Side-chain edits in a minibinder against bacterial aspartate racemase

The starting design is an 82-residue minibinder that rests two helices and their connecting loop against a bacterial aspartate racemase. All structures and changes in binding described here are computed from modelled interfaces, and none is measured.

Target sequence, possibly one domain of the enzyme: MTAEKILEKGLKNIALLGTKYTMEQDFYKSKLIEKGINVIIPDKNDIEIINKVIYDELCLGTINSNSKKKFLEIVDKLRSKGAEGIILGCTEIGLLIKNEDTDVPLFDTAVIHAEEAAIYSIL

Starting binder sequence: MWRIFREAVRIFAREMRGYRLKNKRASYYLALAWLKALYKNGDISRRFIRDFKRYASRQENLTFDDYVRAIYDFGERRLRHQ

Predicted complex (target, then binder):
């Protein structure tokens, strides 16, 4: 589903953001690689920052501008490493960074799934 | 149209159950994305989405299940007798 949306845009180098478990899980990355998508994850320090912000702030309903700045810096690093798009493996990240905040397309897996569920239900 | 809508709500609730959305705004955003997809297909009106947004703006601390129930109730009131 998400991989198909990425490939429709002609993108092949995609960063993955999510919880630490999501970003480090080989199974999910392997499925993307099978479809011809190169997966980029943040370095270890940035993974810890992302994971902490998700659990300590976003899951609790807090939107912190300093955390948004840190996320956008991480996005810039991933872009410099070749990321042409970013998968949001956690919809809470979409509350913090939005498409208007960056030139890099964001692919929220939960949103894509919900949109496809609407299509499936009617067809 | 009510039968199709009711089934769509059941599928949405089932498919999205695995997402743990604790933030009101994240749950709202997901439900809204789903409703917009139904609107694009011609299955609900723009007024339906507007009324849902108005309802959601007057509520506090809604869970994902609360949004599903509200959508179901909206459909029942607006579609069942059409």
């Amino acid at each position: 589903m998400t991989a198909e949306k990425i490939l429709e845009k002609g993108l092949k180098n995609i960063a993955l953001l999510g919880t630490k478990y999501t970003m480090e899980q080989d199974f999910y990355k392997s499925k993307l690689i099978e479809k011809g998508i190169n997966v980029i994850i943040p370095d270890k320090n940035d993974i810890e920052i992302i994971n902490k912000v998700i659990y300590d702030e976003l899951c609790l309903g807090t939107i912190n501008s300093n955390s948004k700045k840190k996320f956008l810096e991480i996005v810039d690093k991933l872009r410099s490493k070749g990321a042409e798009g970013i998968i949001l493996g956690c919809t809470e990240i979409g509350l913090l960074i939005k498409n208007e905040d960056t030139d890099v397309p964001l692919f929220d897996t939960a949103v894509i799934h919900a949109e496809e569920a609407a299509i499936y239900s009617i067809l | 149209m009510w039968r199709i809508f009711r089934e769509a709500v059941r599928i949405f609730a089932r498919e999205m159950r695995g997402y743990r959305l604790k933030n009101k705004r994240a749950s709202y955003y997901l439900a809204l994305a789903w409703l917009k997809a139904l609107y694009k297909n011609g299955d609900i009106s723009r007024r339906f989405i507007r009324d849902f947004k108005r309802y959601a703006s007057r509520q506090e601390n809604l869970t994902f299940d609360d949004y599903v129930r509200a959508i179901y109730d909206f459909g029942e009131r607006r579609l069942r007798h059409q």

Most contacts fall on the target helix spanning A110 to I122. The binder meets it with I11, E15 and M16 from helix 1, Y19 from the loop, and Y29, L30, W34, L38 and N41 from helix 2. Nearby, binder N23 and R25 reach target L58 and L95, respectively.

What happens when the binder takes N23H in the loop and W34V in helix 2?

Prediction: The pair is strongly disfavored by the calculation. N23 had hydrogen-bonded to the backbone of target L58, and W34 had covered target A114 and A118. The variant cannot be placed reliably. Valine may be too short to cover those alanines, but either edit could be responsible.

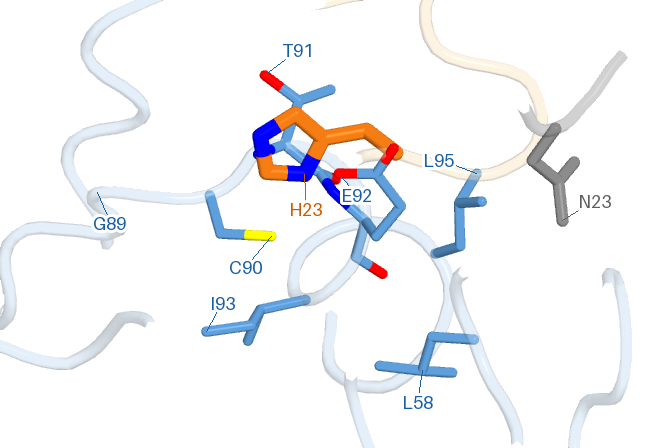
N23H laid onto the earlier pose near target L58 and E92, with the old side chain gray, the new one orange and target residues blue. In every panel, a dashed line is a polar contact in that particular model; some don't hold up in repeat predictions, and the text doesn't count them.

How does the starting design respond to A26W and L38V, both in helix 2?

Prediction: This variant comes out far behind. A26 originally grazes target T91 and L95, while L38 rests on target A118. No dependable pose emerges after the edits, so crowding by tryptophan and lost reach with valine are only possibilities.

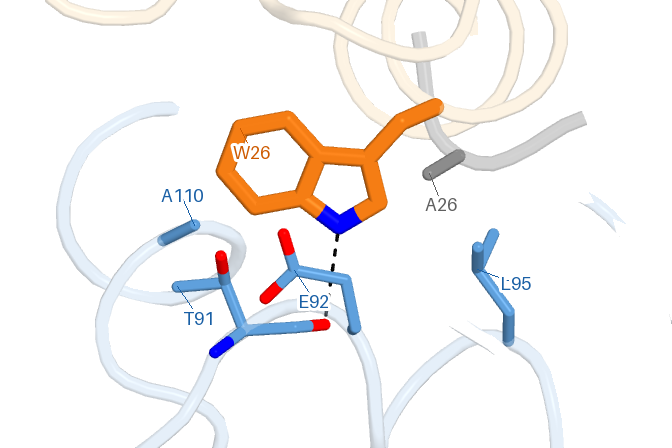
A26W beside target T91, E92, L95 and A110.

What follows from K40R in helix 2 and D43R in the loop after it?

Prediction: Together they are predicted to stabilize the complex greatly, and both are carried forward. K40 had no lasting partner, whereas R40 forms a salt bridge with target E115. D43 only brushed target I122, but R43 lies against it and hydrogen-bonds to its backbone. Binder Y29 also gains target G94. Arginine's reach and hydrogen-bond donors plausibly help at both sites, though their contributions cannot be separated.

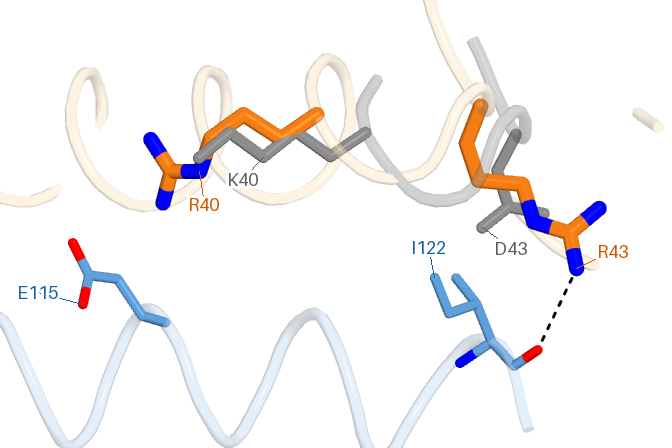
K40R and D43R with target E115 and I122.

How do W34F in helix 2 and T63S in a loop compare with the best design so far?

Prediction: They come out behind. F34 keeps target A118 but loses A114, and neither residue at binder position 63 steadily touches the target. Helix 1 contacts rearrange, and binder R43 loses its hydrogen bond to target I122. The smaller ring seems the likelier cause.

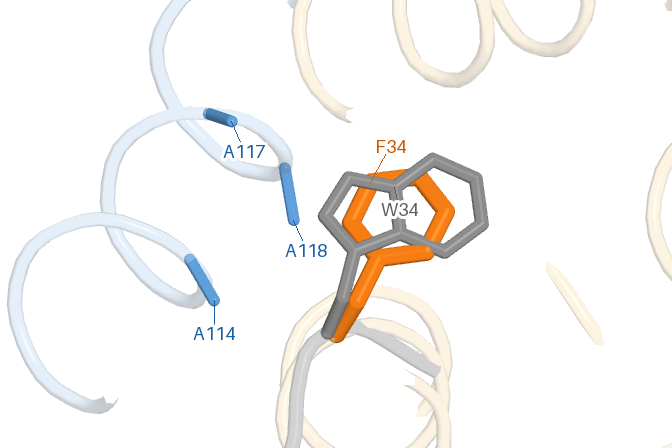
W34F opposite target A114, A117 and A118.

What is the effect of I11F in helix 1 with Y29I in helix 2?

Prediction: The calculation finds little difference, and neither edit is kept. F11 retains target Y120 and trades S121 for A117. I29 retains target L95 but gives up G94 and V111, while binder A26 gains target T91. These gains and losses may offset each other.

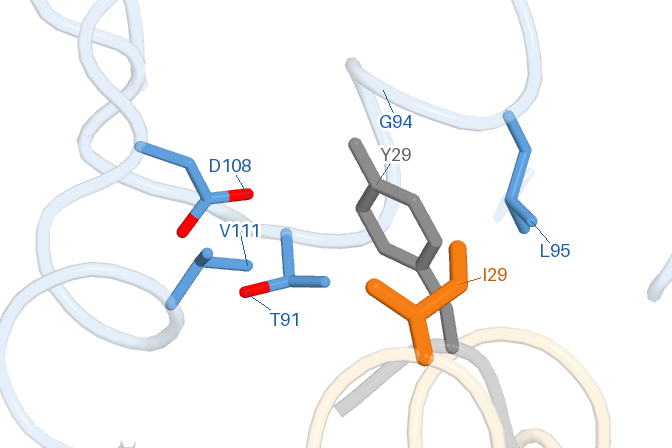
Y29I near target G94, L95 and V111.

What does the charge reversal R25E do in helix 2?

Prediction: The variant comes out about level and is set aside. R25's hydrogen bond to the backbone of target G61 disappears, although E25 still leans on target L95. Binder K22 gains contact with target C59 and a backbone hydrogen bond to target E92, perhaps compensating, while binder Y29 loses target G94.

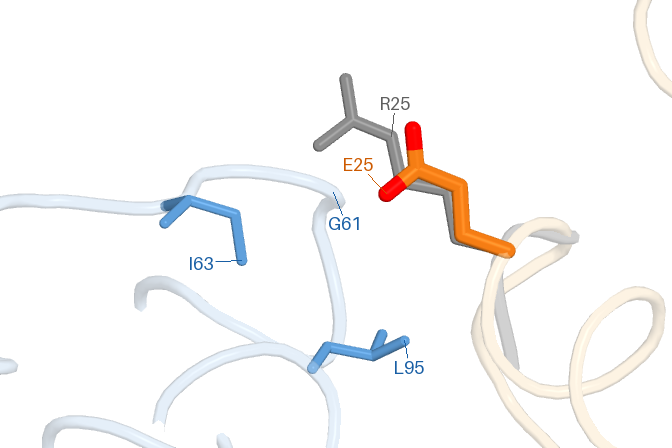
R25E with target G61, I63 and L95.

How does L30V in helix 2 fare?

Prediction: Computed stability is essentially unchanged, so leucine stays. L30 sits against target A110, V111 and A114, which the shorter valine only skims. Binder F12 and M16 gain target A114 and A110, respectively, suggesting that helix 1 can take over some of this packing.

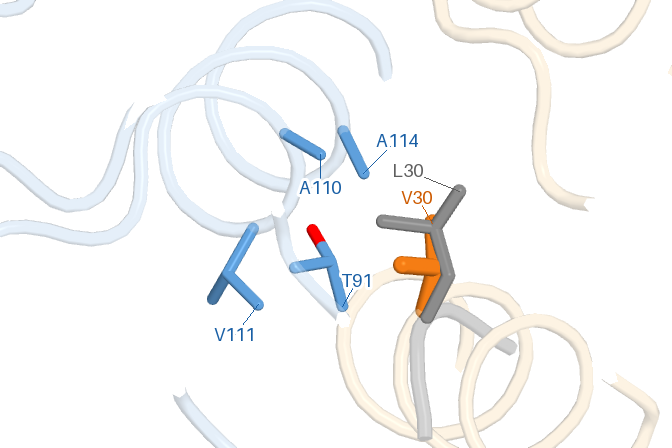
L30V facing target T91, A110, V111 and A114.

What comes of combining L38Q and N41W in helix 2?

Prediction: The combination is predicted to destabilize the complex severely. L38 had contacted target A118 and N41 target I122, but the variant's placement is too uncertain to assign new contacts. A polar amide may suit the alanine surface poorly, or tryptophan may be too bulky.

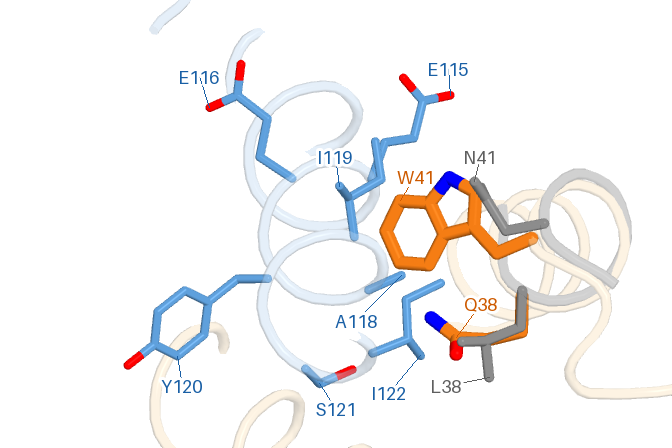
L38Q and N41W laid onto the earlier pose near target A118 and I122.

Where does W34M alone leave the design?

Prediction: It is disfavored by the calculation. Methionine reaches target A118 but not A114. Helix 1 picks up contacts, yet binder E15 loses target A117 and binder R43 loses its hydrogen bond to target I122. This single edit isolates a preference for tryptophan, probably because its broad, rigid ring covers the small alanines well.

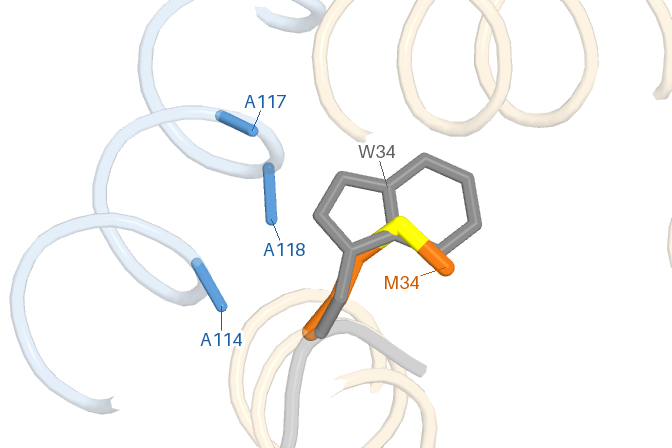
W34M opposite target A114, A117 and A118.

What if N23S in the loop accompanies L30V in helix 2?

Prediction: The pair comes out ahead and joins the best design so far. N23's hydrogen bond to the backbone of target L58 is gone. Instead, S23 touches target C59 and hydrogen-bonds to target E92 through both side chain and backbone. V30 again makes only glancing contact. Since L30V alone was neutral, the gain probably comes from serine, whose small hydroxyl suits a nearby carboxylate.

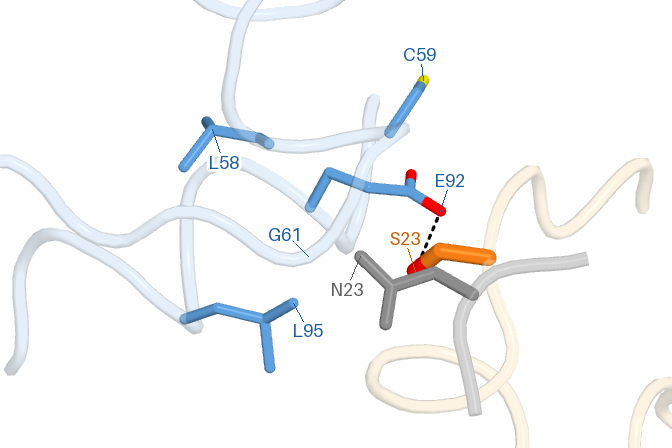
N23S among target L58, C59 and E92.

How does the calculation treat W34F with R40N, both in helix 2?

Prediction: It strongly disfavors them. N40, short and uncharged, loses the salt bridge to target E115. F34 keeps target A114 and A118 and adds A117, but binder E15 loses its hydrogen bonds to target H113. The drop exceeds that of the earlier W34F variant, which hints that the salt bridge matters.

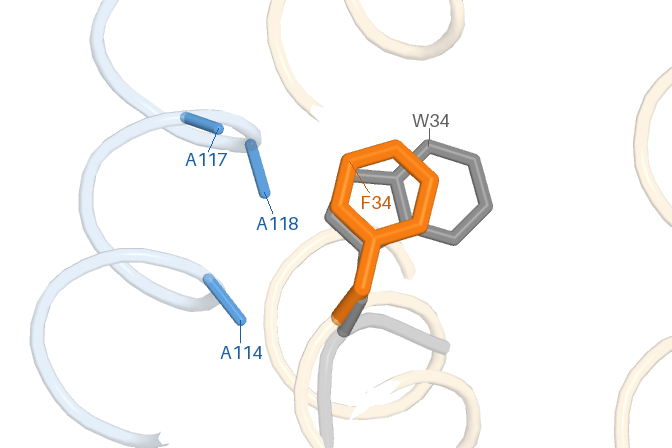
W34F beside target A114, A117 and A118.

What results from K22N in the loop and Y29G in helix 2?

Prediction: There is no appreciable change, and the edits are not retained. N22 loses K22's packing against target Y55 and E92 but keeps C59 and the hydrogen bond from its own backbone to E92. G29 abandons target L95 and V111. Neither original side chain appears essential.

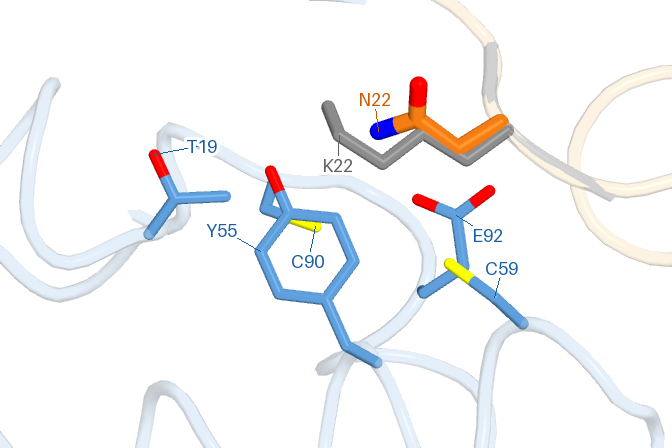
K22N near target Y55, C59 and E92.

What happens with A8E and M16K in helix 1?

Prediction: The variant falls far behind. A8 had lightly touched target S121, and M16 had nestled against target A110, H113 and A114. Neither replacement holds a contact, the binder shifts, and its F12 leaves target A114. The cost of burying lysine's charge in methionine's place is a likely explanation, though E8 may contribute.

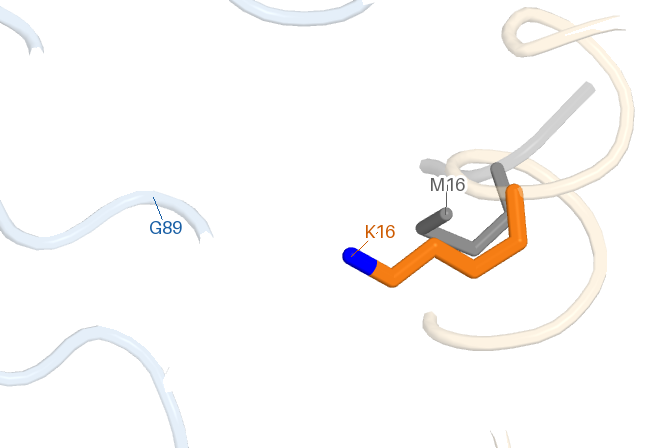
M16K near target G89, with the old binder laid onto the new pose.

How do A8D in helix 1 and L38I in helix 2 perform?

Prediction: They are expected to destabilize the complex. D8 presses closer to target S121, I38 retains target A118, and binder R43 moves its hydrogen bond from the backbone of target I122 to that of S121. These contacts do not clearly explain the decline.

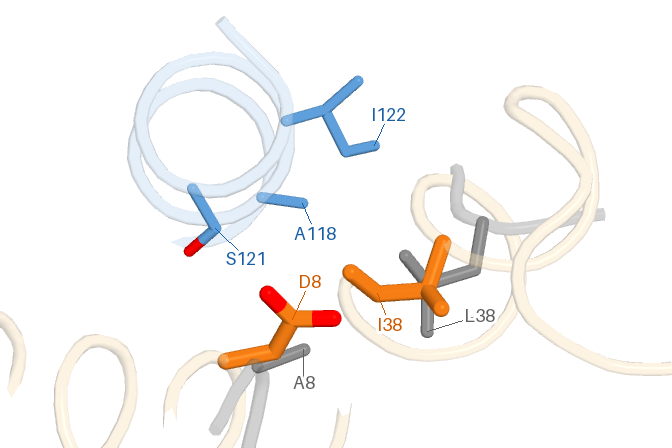
A8D and L38I with target A118, S121 and I122.

What difference does A37I make in helix 2?

Prediction: The designs come out roughly tied, so alanine remains. A37 touches target E115, and isoleucine extends this to A118 and I119, while binder L38 gains target I122. The larger side chain fits, but added contact brings no predicted benefit.

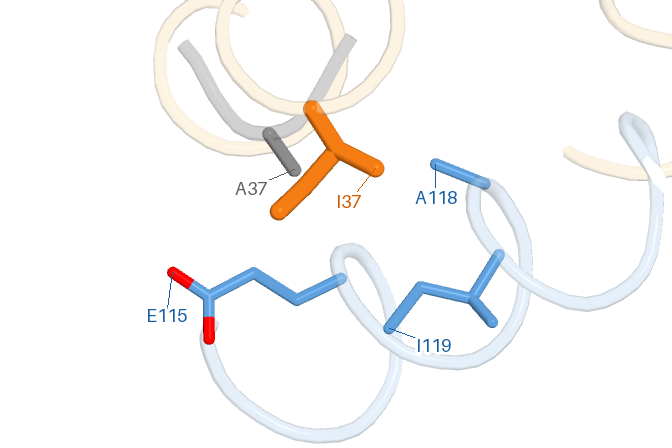
A37I beside target E115, A118 and I119.

What about F12L in helix 1 together with W34F in helix 2?

Prediction: The calculation disfavors this variant. L12 keeps target A114, F34 keeps target A114 and A118, and both add A117. However, binder E15 loses target A117, binder M16 loses target A114, and binder R43 loses its hydrogen bond to target I122. A smaller residue at position 34 may subtly alter how the helices sit.

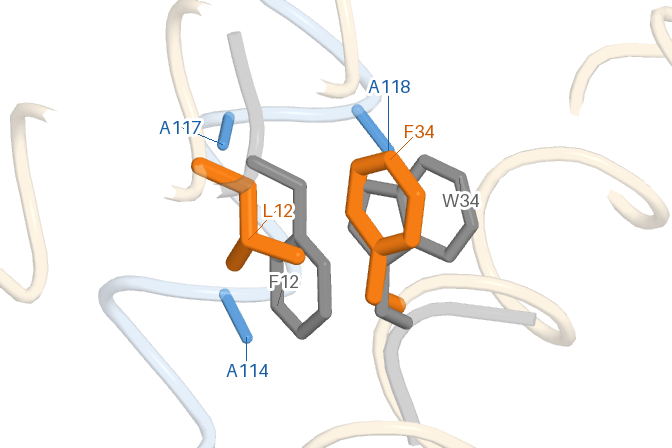
F12L and W34F facing target A114, A117 and A118.

How does R25E fare in a binder that now carries S23 and V30?

Prediction: It is favored by the calculation and is kept. E25 stays against target L95 and gives up arginine's packing and hydrogen bond at target G61. No new contact explains the gain. Because the same edit was neutral earlier, its value seems to depend on its neighbors, possibly the loop containing S23.

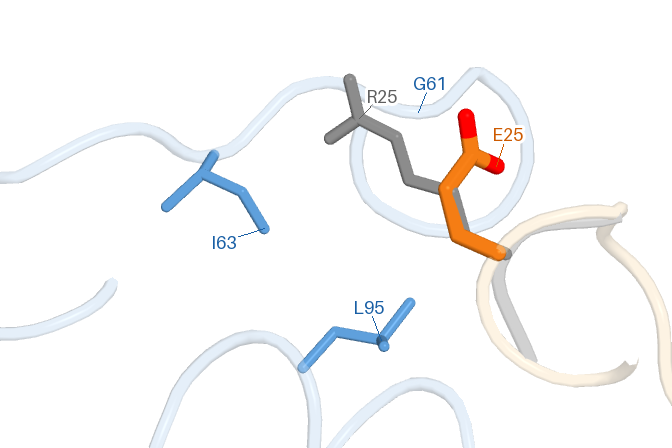
R25E near target G61, I63 and L95.

The best design overall carries N23S, R25E, L30V, K40R and D43R, and comes out far ahead of the start in the prediction.

Final binder sequence: MWRIFREAVRIFAREMRGYRLKSKEASYYVALAWLKALYRNGRISRRFIRDFKRYASRQENLTFDDYVRAIYDFGERRLRHQ

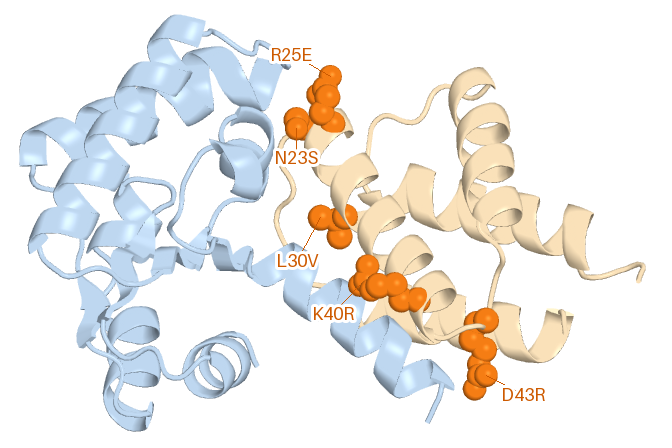
The final complex, with the target pale blue, the binder pale orange and side chains that differ from the start as orange spheres.

The predictions favor a binder that covers the target's alanine-rich helix with large nonpolar side chains. The clearest case is binder W34 over target A114 and A118, while support for binder M16 and L38 comes from paired edits. Around this core, they favor polar anchors: binder R40 at target E115, binder R43 at the backbone of target I122, and a small hydroxyl at binder position 23 for target E92. Binder E15 and Y19 also hydrogen-bond to target H113, though neither is varied.

Binder positions 11, 22, 29, 30 and 37 tolerate the replacements tried, and glutamate at 25 is favored once S23 and V30 are present. The calculation argues against shrinking W34 and, less certainly because the edits came in pairs, against charge at 8 or 16, tryptophan at 26 or 41, replacing L38, or giving up the salt bridge at 40.